Designing a nanobody against a nucleotidyltransferase domain-containing protein

The target was a nucleotidyltransferase domain-containing protein from Candidatus Accumulibacter.

Target sequence: MFGHEQSRWDELLQVLRDTFQTNKDIHAAWYYGSVARGEDEPHSDLDIAVIAPDGRVDETVESVRQALREVEDRLYLSCSVVGLSPSDVARLSGGDDWWQNMARDAKILKGVGPEPYAAKLIRQSTKT

Starting nanobody, numbered sequentially along the chain: QVQLQESGGGLVQAGGSLRLSCAASGSTSNIWAMDWDRQAPGKQRELVATILIGDYTTYADSVKGRFTISRDNAKNTVYLQMNSLKPEDTAVYYCNADTYADGGEPEEYWGQGTQVTVSS

Predicted structure:
């Protein structure tokens, strides 16, 4: 582990928290994977999930990618951004392996954590 | 930090309609979900409908197609439109708001409840 690389992760995470607080389409956001577990290597991406309304996921992800471009370039770091809607969470939280791994490791950038969020959905998945 | 006030309950004949309102006040910016629950005498509290930030909605099977949850963000108010009411819908209806603290810890707030009575 490199001390200056850890400092760059901390700065990126703070920029993300600040960026997400002002974006009203981002209802929750989490980071996960090797950085969240403290197992990152020099080429690791920061894995990020953002929750956006049904129908606005792609636009929101693009807005996040645009907002991150300067800090990624300046810090020589990469983010991997996944957008999810409530419908996606309802579907995935019912046993998807990626969801289970992500939710286990997740740290919060905005809003409520993934397990409380999904619990609201899977108990009453009756949206049609 | 969040106060919830229900209104709109009352006595109605079977087949009729009512609209409940739940006005939220206080520190409302961290609300990420609001629910209607109900509790009939001698029964367990039952989740009726949920609305998430961004207006994703879910319903209990027992009310699906008859009840509609909606929100007016300008008024910080959630509604439950109840149509085709049945005597088994008789209960105290509670509004609930889910919030989060920094670090994502969920917190929960409840209203005092409003009585809905459906006569046959």

Every structure and binding outcome here was computed, and none was measured.

Round 1 made T58I and D98E in the binder. T58, in CDR2, had no stable contact, while D98, in CDR3, formed a salt bridge with target K120. Following these substitutions, the binder was predicted to bind about as tightly as the starting design, which remained the running best. I58 lay against target L121, and E98 kept the salt bridge while packing against K120. The pose also shifted, and the separate effects of the two changes were unclear.

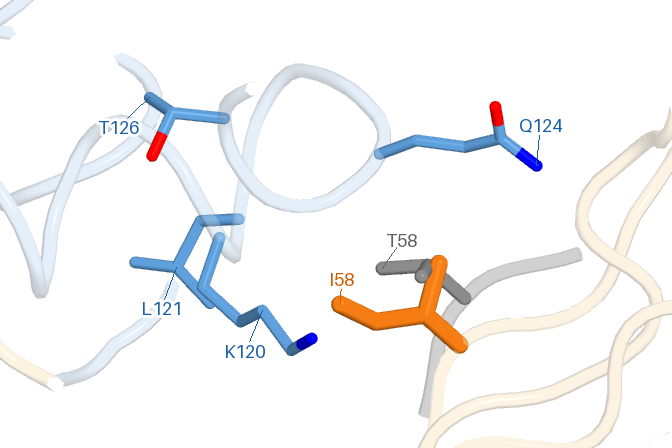
T58I near target K120, L121 and Q124, with the old side chain gray, the new one orange and target residues blue. Each close-up shows one of several predicted models, with close polar atoms joined by dashes; the description keeps to bonds found in a majority of the models.

Round 2 combined W32E, Y100R and G104P. W32, in CDR1, rested against target V112, Y117 and K120. In CDR3, Y100 covered target G111 and V112, and G104 grazed that loop and target I108. The combination likely disfavored complex formation, by a large margin, and was dropped. No reliable pose emerged. Trading two aromatic rings for charges may have removed nonpolar packing, and proline may have strained CDR3.

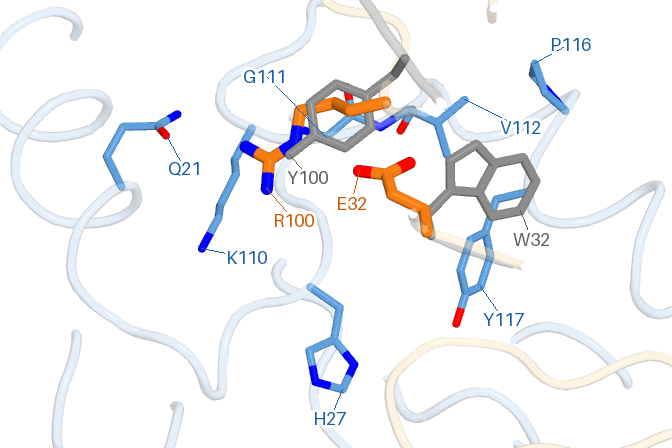
W32E and Y100R, laid onto the earlier pose, near target G111, V112 and Y117.

Round 3 tried A33G, G54N and Y100H. A33 had touched target K120, G54 had brushed target H27, and Y100 had covered target G111 and V112. The predicted interface was far worse than that of the running best, and the binder could not be placed with confidence. Losing the alanine methyl and shrinking the aromatic ring plausibly thinned the packing, though no one substitution could be blamed.

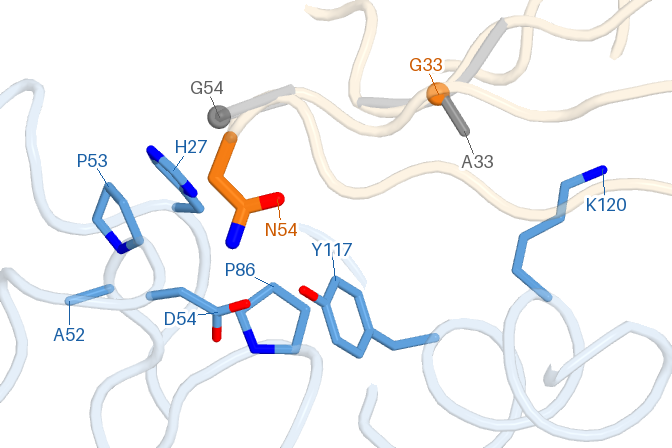
G54N and A33G, laid onto the earlier pose, near target H27, Y117 and K120.

Round 4 paired L52D with G104K. L52, in CDR2, sat against target Y117 and L121, while G104 skimmed target I108 and G111 to G113. In this model, the pair appeared to leave the binder far worse at binding, with no dependable pose. Aspartate would bring a charge against two largely hydrophobic helix side chains, a probable cost, and lysine may have crowded the target loop.

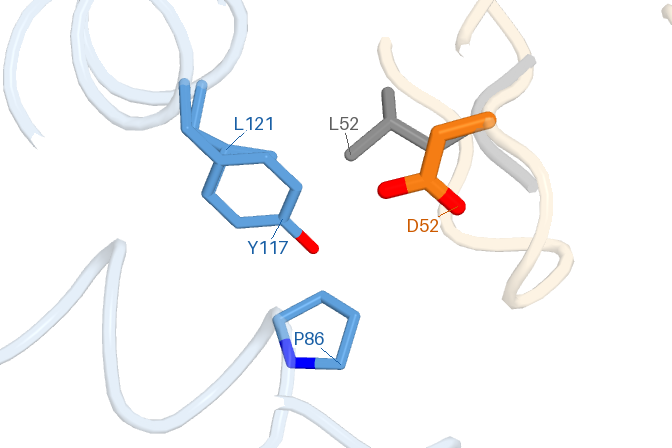
L52D, laid onto the earlier pose, near target P86, Y117 and L121.

Round 5 made the single substitution I53L in CDR2, where isoleucine leaned on H27 in a target strand. Compared with the running best, it produced tighter predicted binding and was carried forward. L53 leaned on the same histidine, so the contacts did not explain the gain. Leucine branches farther from the backbone and may simply have fitted more comfortably.

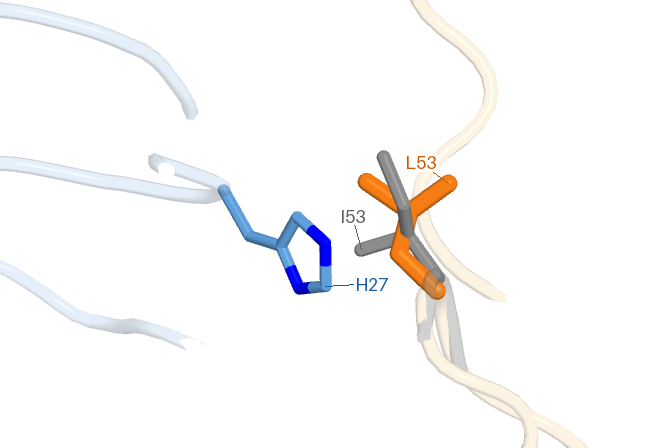
I53L beside target H27.

Round 6 introduced L52T, Y100V and G104T. L52 had packed against target Y117 and L121, Y100 had covered target G111 and V112, and G104 had grazed that loop. Predicted affinity fell far below that of the running best, and no trustworthy pose remained. The shorter side chains at binder positions 52 and 100 may have failed to reach their partners, while threonine would restrict the backbone at 104.

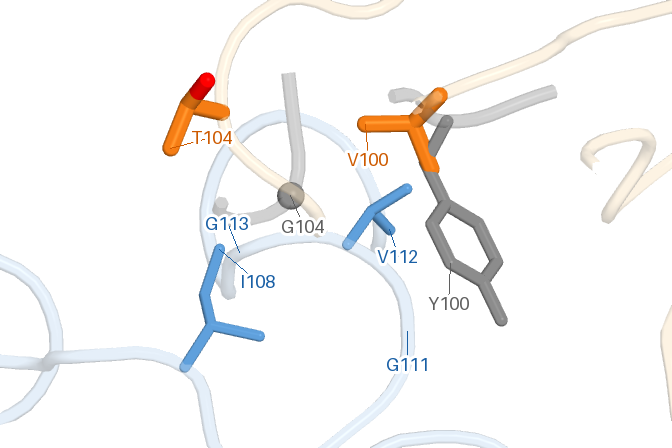
Y100V and G104T near target I108, G111, V112 and G113.

Round 7 made D98S, A101T and D102E in CDR3. D98 held its salt bridge to target K120, and the other two had no lasting contacts. Following these substitutions, the binder was expected to bind more tightly, and all three entered the running best. S98 hydrogen-bonded to K120, while T101 and E102 still found no steady partner. Since binder D35 already paired with that lysine, a small neutral partner may have suited it better than a second acid, but D98S was never tested alone.

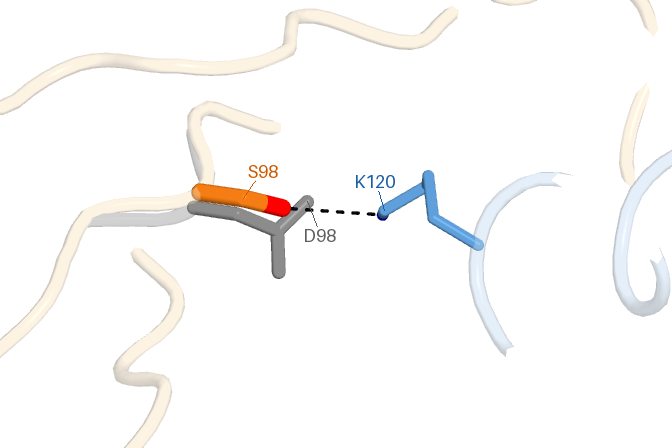
D98S beside target K120.

Round 8 tested W32R, replacing the tryptophan that lay against target V112, Y117 and K120. In the prediction, it strongly disfavored complex formation and was discarded. The binder had no well-defined placement. Arginine probably could not replace the broad indole surface, and its charge would sit near K120. The result was consistent with round 2, which put the opposite charge here, suggesting that the ring itself mattered.

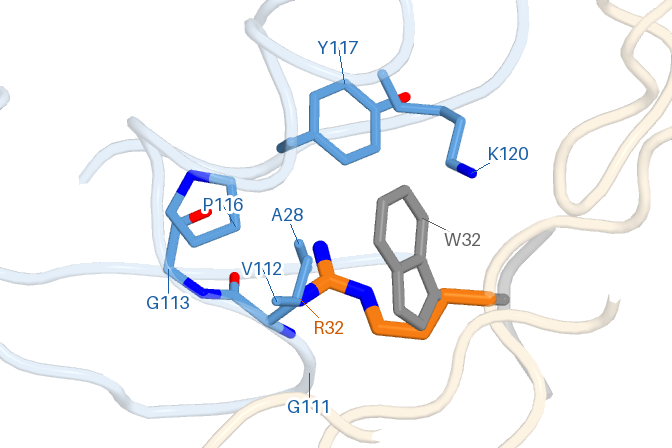
W32R, laid onto the earlier pose, near target V112, Y117 and K120.

Round 9 tried P106F in CDR3, where proline touched target V112 and P116. The modelled interface was worse than that of the running best, so proline stayed. F106 kept the contact with P116 but lost the one with V112. The larger ring may have been an awkward fit where the target loop meets the helix.

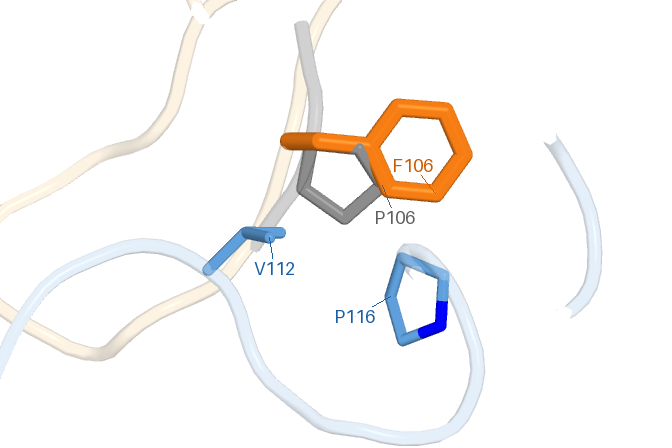
P106F near target V112 and P116.

Round 10 combined T58I and P106V. T58 had no regular partner, and P106 touched target V112 and P116. In this model, the pair appeared to leave the binder better at binding, and both were kept. I58 reached target L121, while V106 packed against P116 alone. Extra hydrophobic cover on L121 was a plausible reason, but the same contact had brought no net gain alongside D98E in round 1, so the credit could not be assigned.

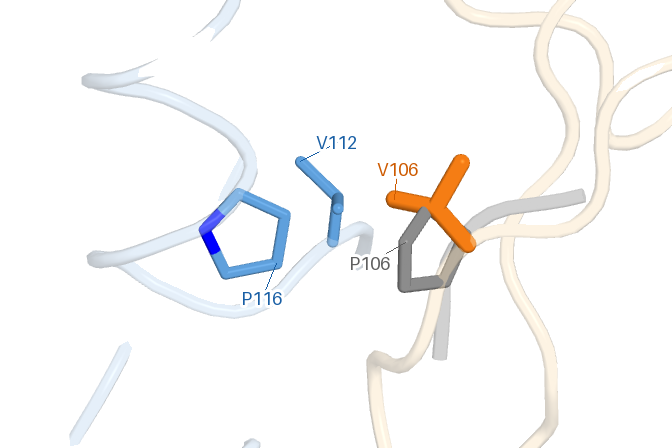
P106V near target V112 and P116.

Round 11 made G103N at a CDR3 glycine that only brushed target I108. Compared with the running best, it produced roughly equivalent predicted binding and was not adopted. N103 made the same glancing contact, which suggested that this position lay at the rim of the interface, with room for an amide but little for it to do.

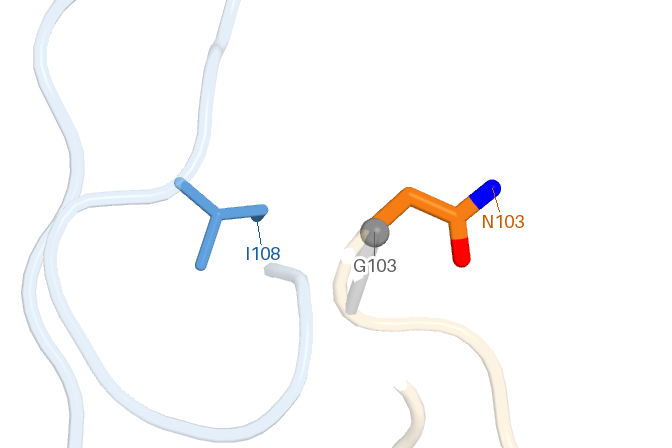
G103N beside target I108.

Round 12 brought together L52E, Y56H and N96Q. L52 had rested on target Y117 and L121, Y56 on target P86 and L121, and N96 had only just reached target K120. Computed affinity was greatly diminished versus the running best, and the pose became uncertain. As in round 4, an acid at binder position 52 would face a hydrophobic surface, and histidine may have further reduced the cover on L121.

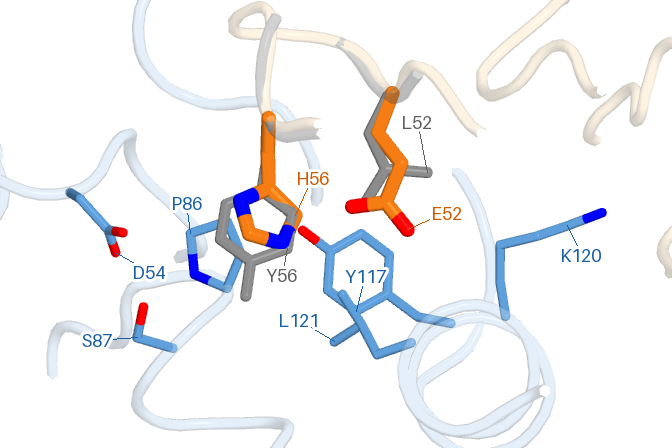
Y56H and L52E, laid onto the earlier pose, near target P86, Y117 and L121.

Round 13 made L53S and I58T. L53 had packed against target H27 and made a backbone hydrogen bond with it, and I58 had touched target L121. Following these substitutions, the binder was predicted to bind far less tightly. S53 retained both interactions with H27, but T58 left L121 and merely grazed target Q124. A backbone hydrogen bond between binder G104 and target G113 also disappeared. Reduced hydrophobic surface in CDR2 may have loosened the seating of the whole binder.

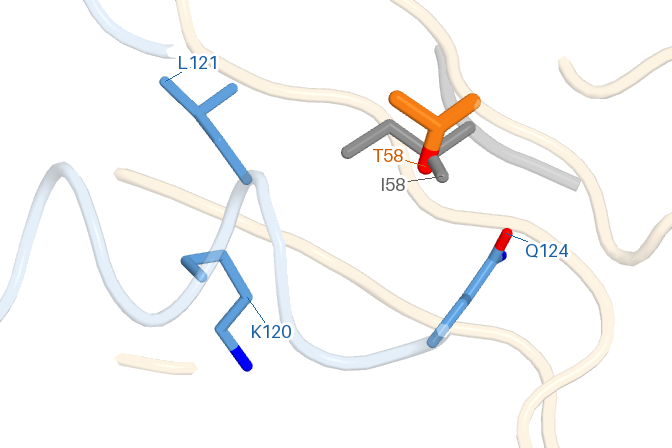
I58T near target K120, L121 and Q124.

Round 14 tested Y56T, at the CDR2 tyrosine spanning target P86 and L121. The substitution likely disfavored complex formation and was set aside. T56 reached only P86, and binder L52 lost its contact with target Y117. The ring therefore seemed both to cover L121 and to help hold the nearby leucine in place.

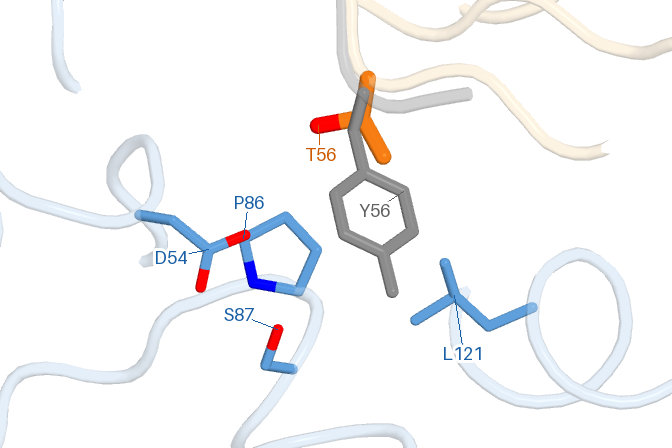
Y56T near target P86, S87 and L121.

Round 15 introduced I58W, S98Y and G104H. I58 had packed against target L121, S98 had hydrogen-bonded to target K120, and G104 had bonded backbone to backbone with target G113. The predicted interface was worse than that of the running best. W58 only brushed target Q124, and Y98 lay against K120 without the hydrogen bond. H104 instead touched target I108 and bonded to the backbone of target G111, while binder V106 gained target V112. These new contacts apparently did not repay the ones that the bulkier residues displaced.

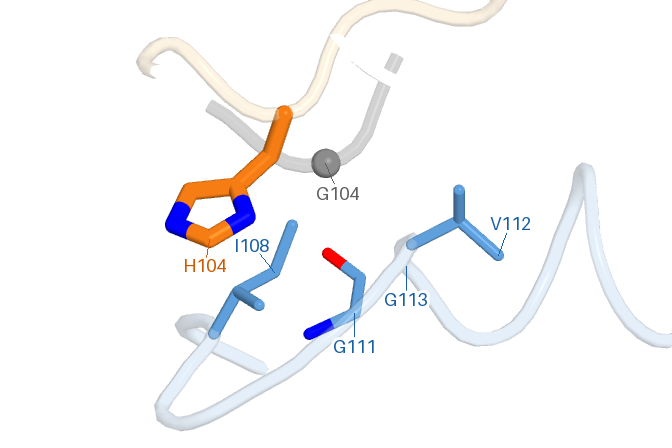
G104H near target I108, G111, V112 and G113.

Round 16 made L52E, L53A and Y56I, all in CDR2. On the target, L52 had engaged Y117 and L121, L53 had engaged H27, and Y56 had spanned P86 and L121. In this model, the set appeared to leave the binder far worse at binding, and no credible pose was found. A charge in the hydrophobic patch, together with two smaller side chains, probably undid much of this loop's packing.

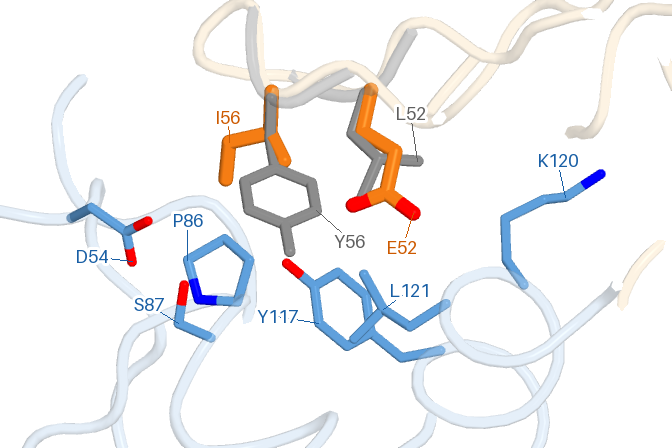
Y56I and L52E, laid onto the earlier pose, near target P86, Y117 and L121.

Round 17 tried V106W, where valine sat against target P116. Compared with the running best, it produced looser predicted binding and was not kept. W106 still met P116, binder W32 now touched it too, and binder E108 gained a salt bridge with target K120. The added contacts did not account for the decline, although together with round 9 the result suggested that a large aromatic fitted poorly here.

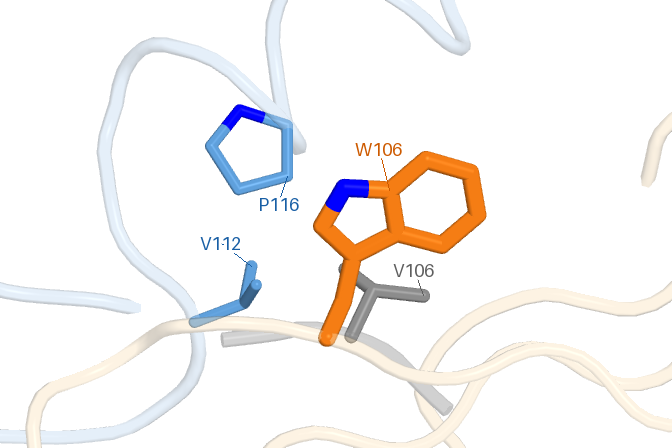
V106W near target V112 and P116.

Round 18 combined D35V, L53I and Y100K. D35, in CDR1, had formed salt bridges with target K120 and R123, L53 had engaged target H27, and Y100 had covered target G111 and V112. Predicted affinity dropped far below that of the running best, leaving no reliable pose. Valine could not balance the two positive charges, lysine removed an aromatic ring, and L53I reversed round 5, so each may have contributed.

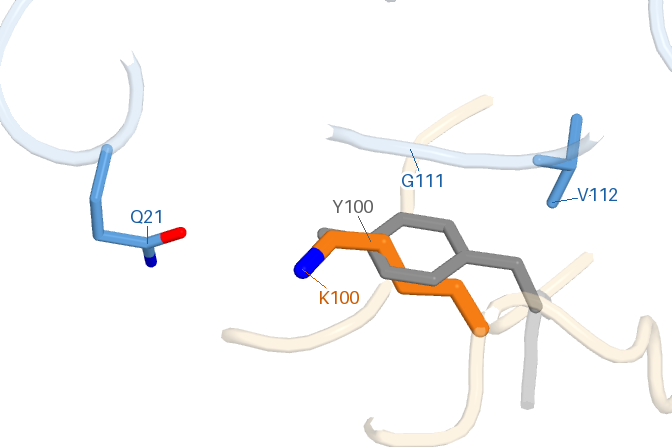
Y100K near target Q21, G111 and V112.

The overall best was the design from round 10, carrying I53L, T58I, D98S, A101T, D102E and P106V. It was predicted to bind far better than the starting nanobody, with a confidently modelled interface.

Final sequence: QVQLQESGGGLVQAGGSLRLSCAASGSTSNIWAMDWDRQAPGKQRELVATILLGDYTIYADSVKGRFTISRDNAKNTVYLQMNSLKPEDTAVYYCNASTYTEGGEVEEYWGQGTQVTVSS

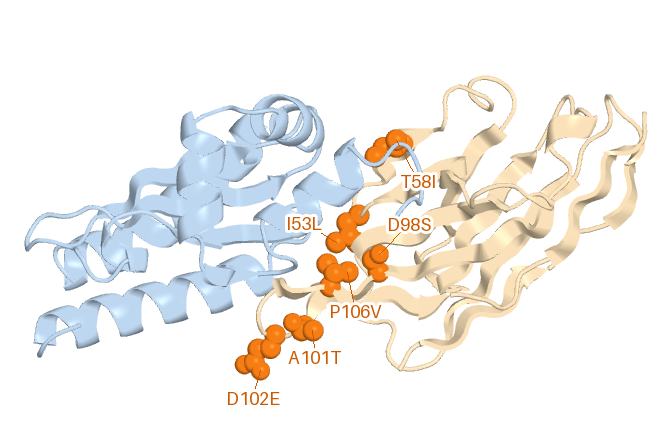
The final complex, with the target pale blue, the binder pale orange and side chains that differ from the start as orange spheres.

The predictions favored hydrophobic cover around target Y117 and L121 and the neighboring surface. Binder W32 lay across target V112, Y117 and K120, while binder L52, Y56 and I58 converged on target L121. Single substitutions supported the aromatic rings at binder positions 32 and 56, and leucine over isoleucine at 53, against target H27. Support for binder L52 and I58, and for Y100 over target G111 and V112, came only from combined changes.

The favored design also gave the target's positive charges polar partners. Binder D35 paired with target K120 and R123, framework D37 paired with R123, and a small neutral S98 hydrogen-bonded to K120, with binder A33, T50 and L47 packing around those two side chains. In CDR3, G104 bonded to the backbone of target G113, and a compact V106 met target P116. The predictions argued against arginine at binder position 32, threonine at 56 and large aromatics at 106. Less directly, they argued against charges at 52 or 100, losing the acid at 35, and adding bulk at 58, 98 and 104 together.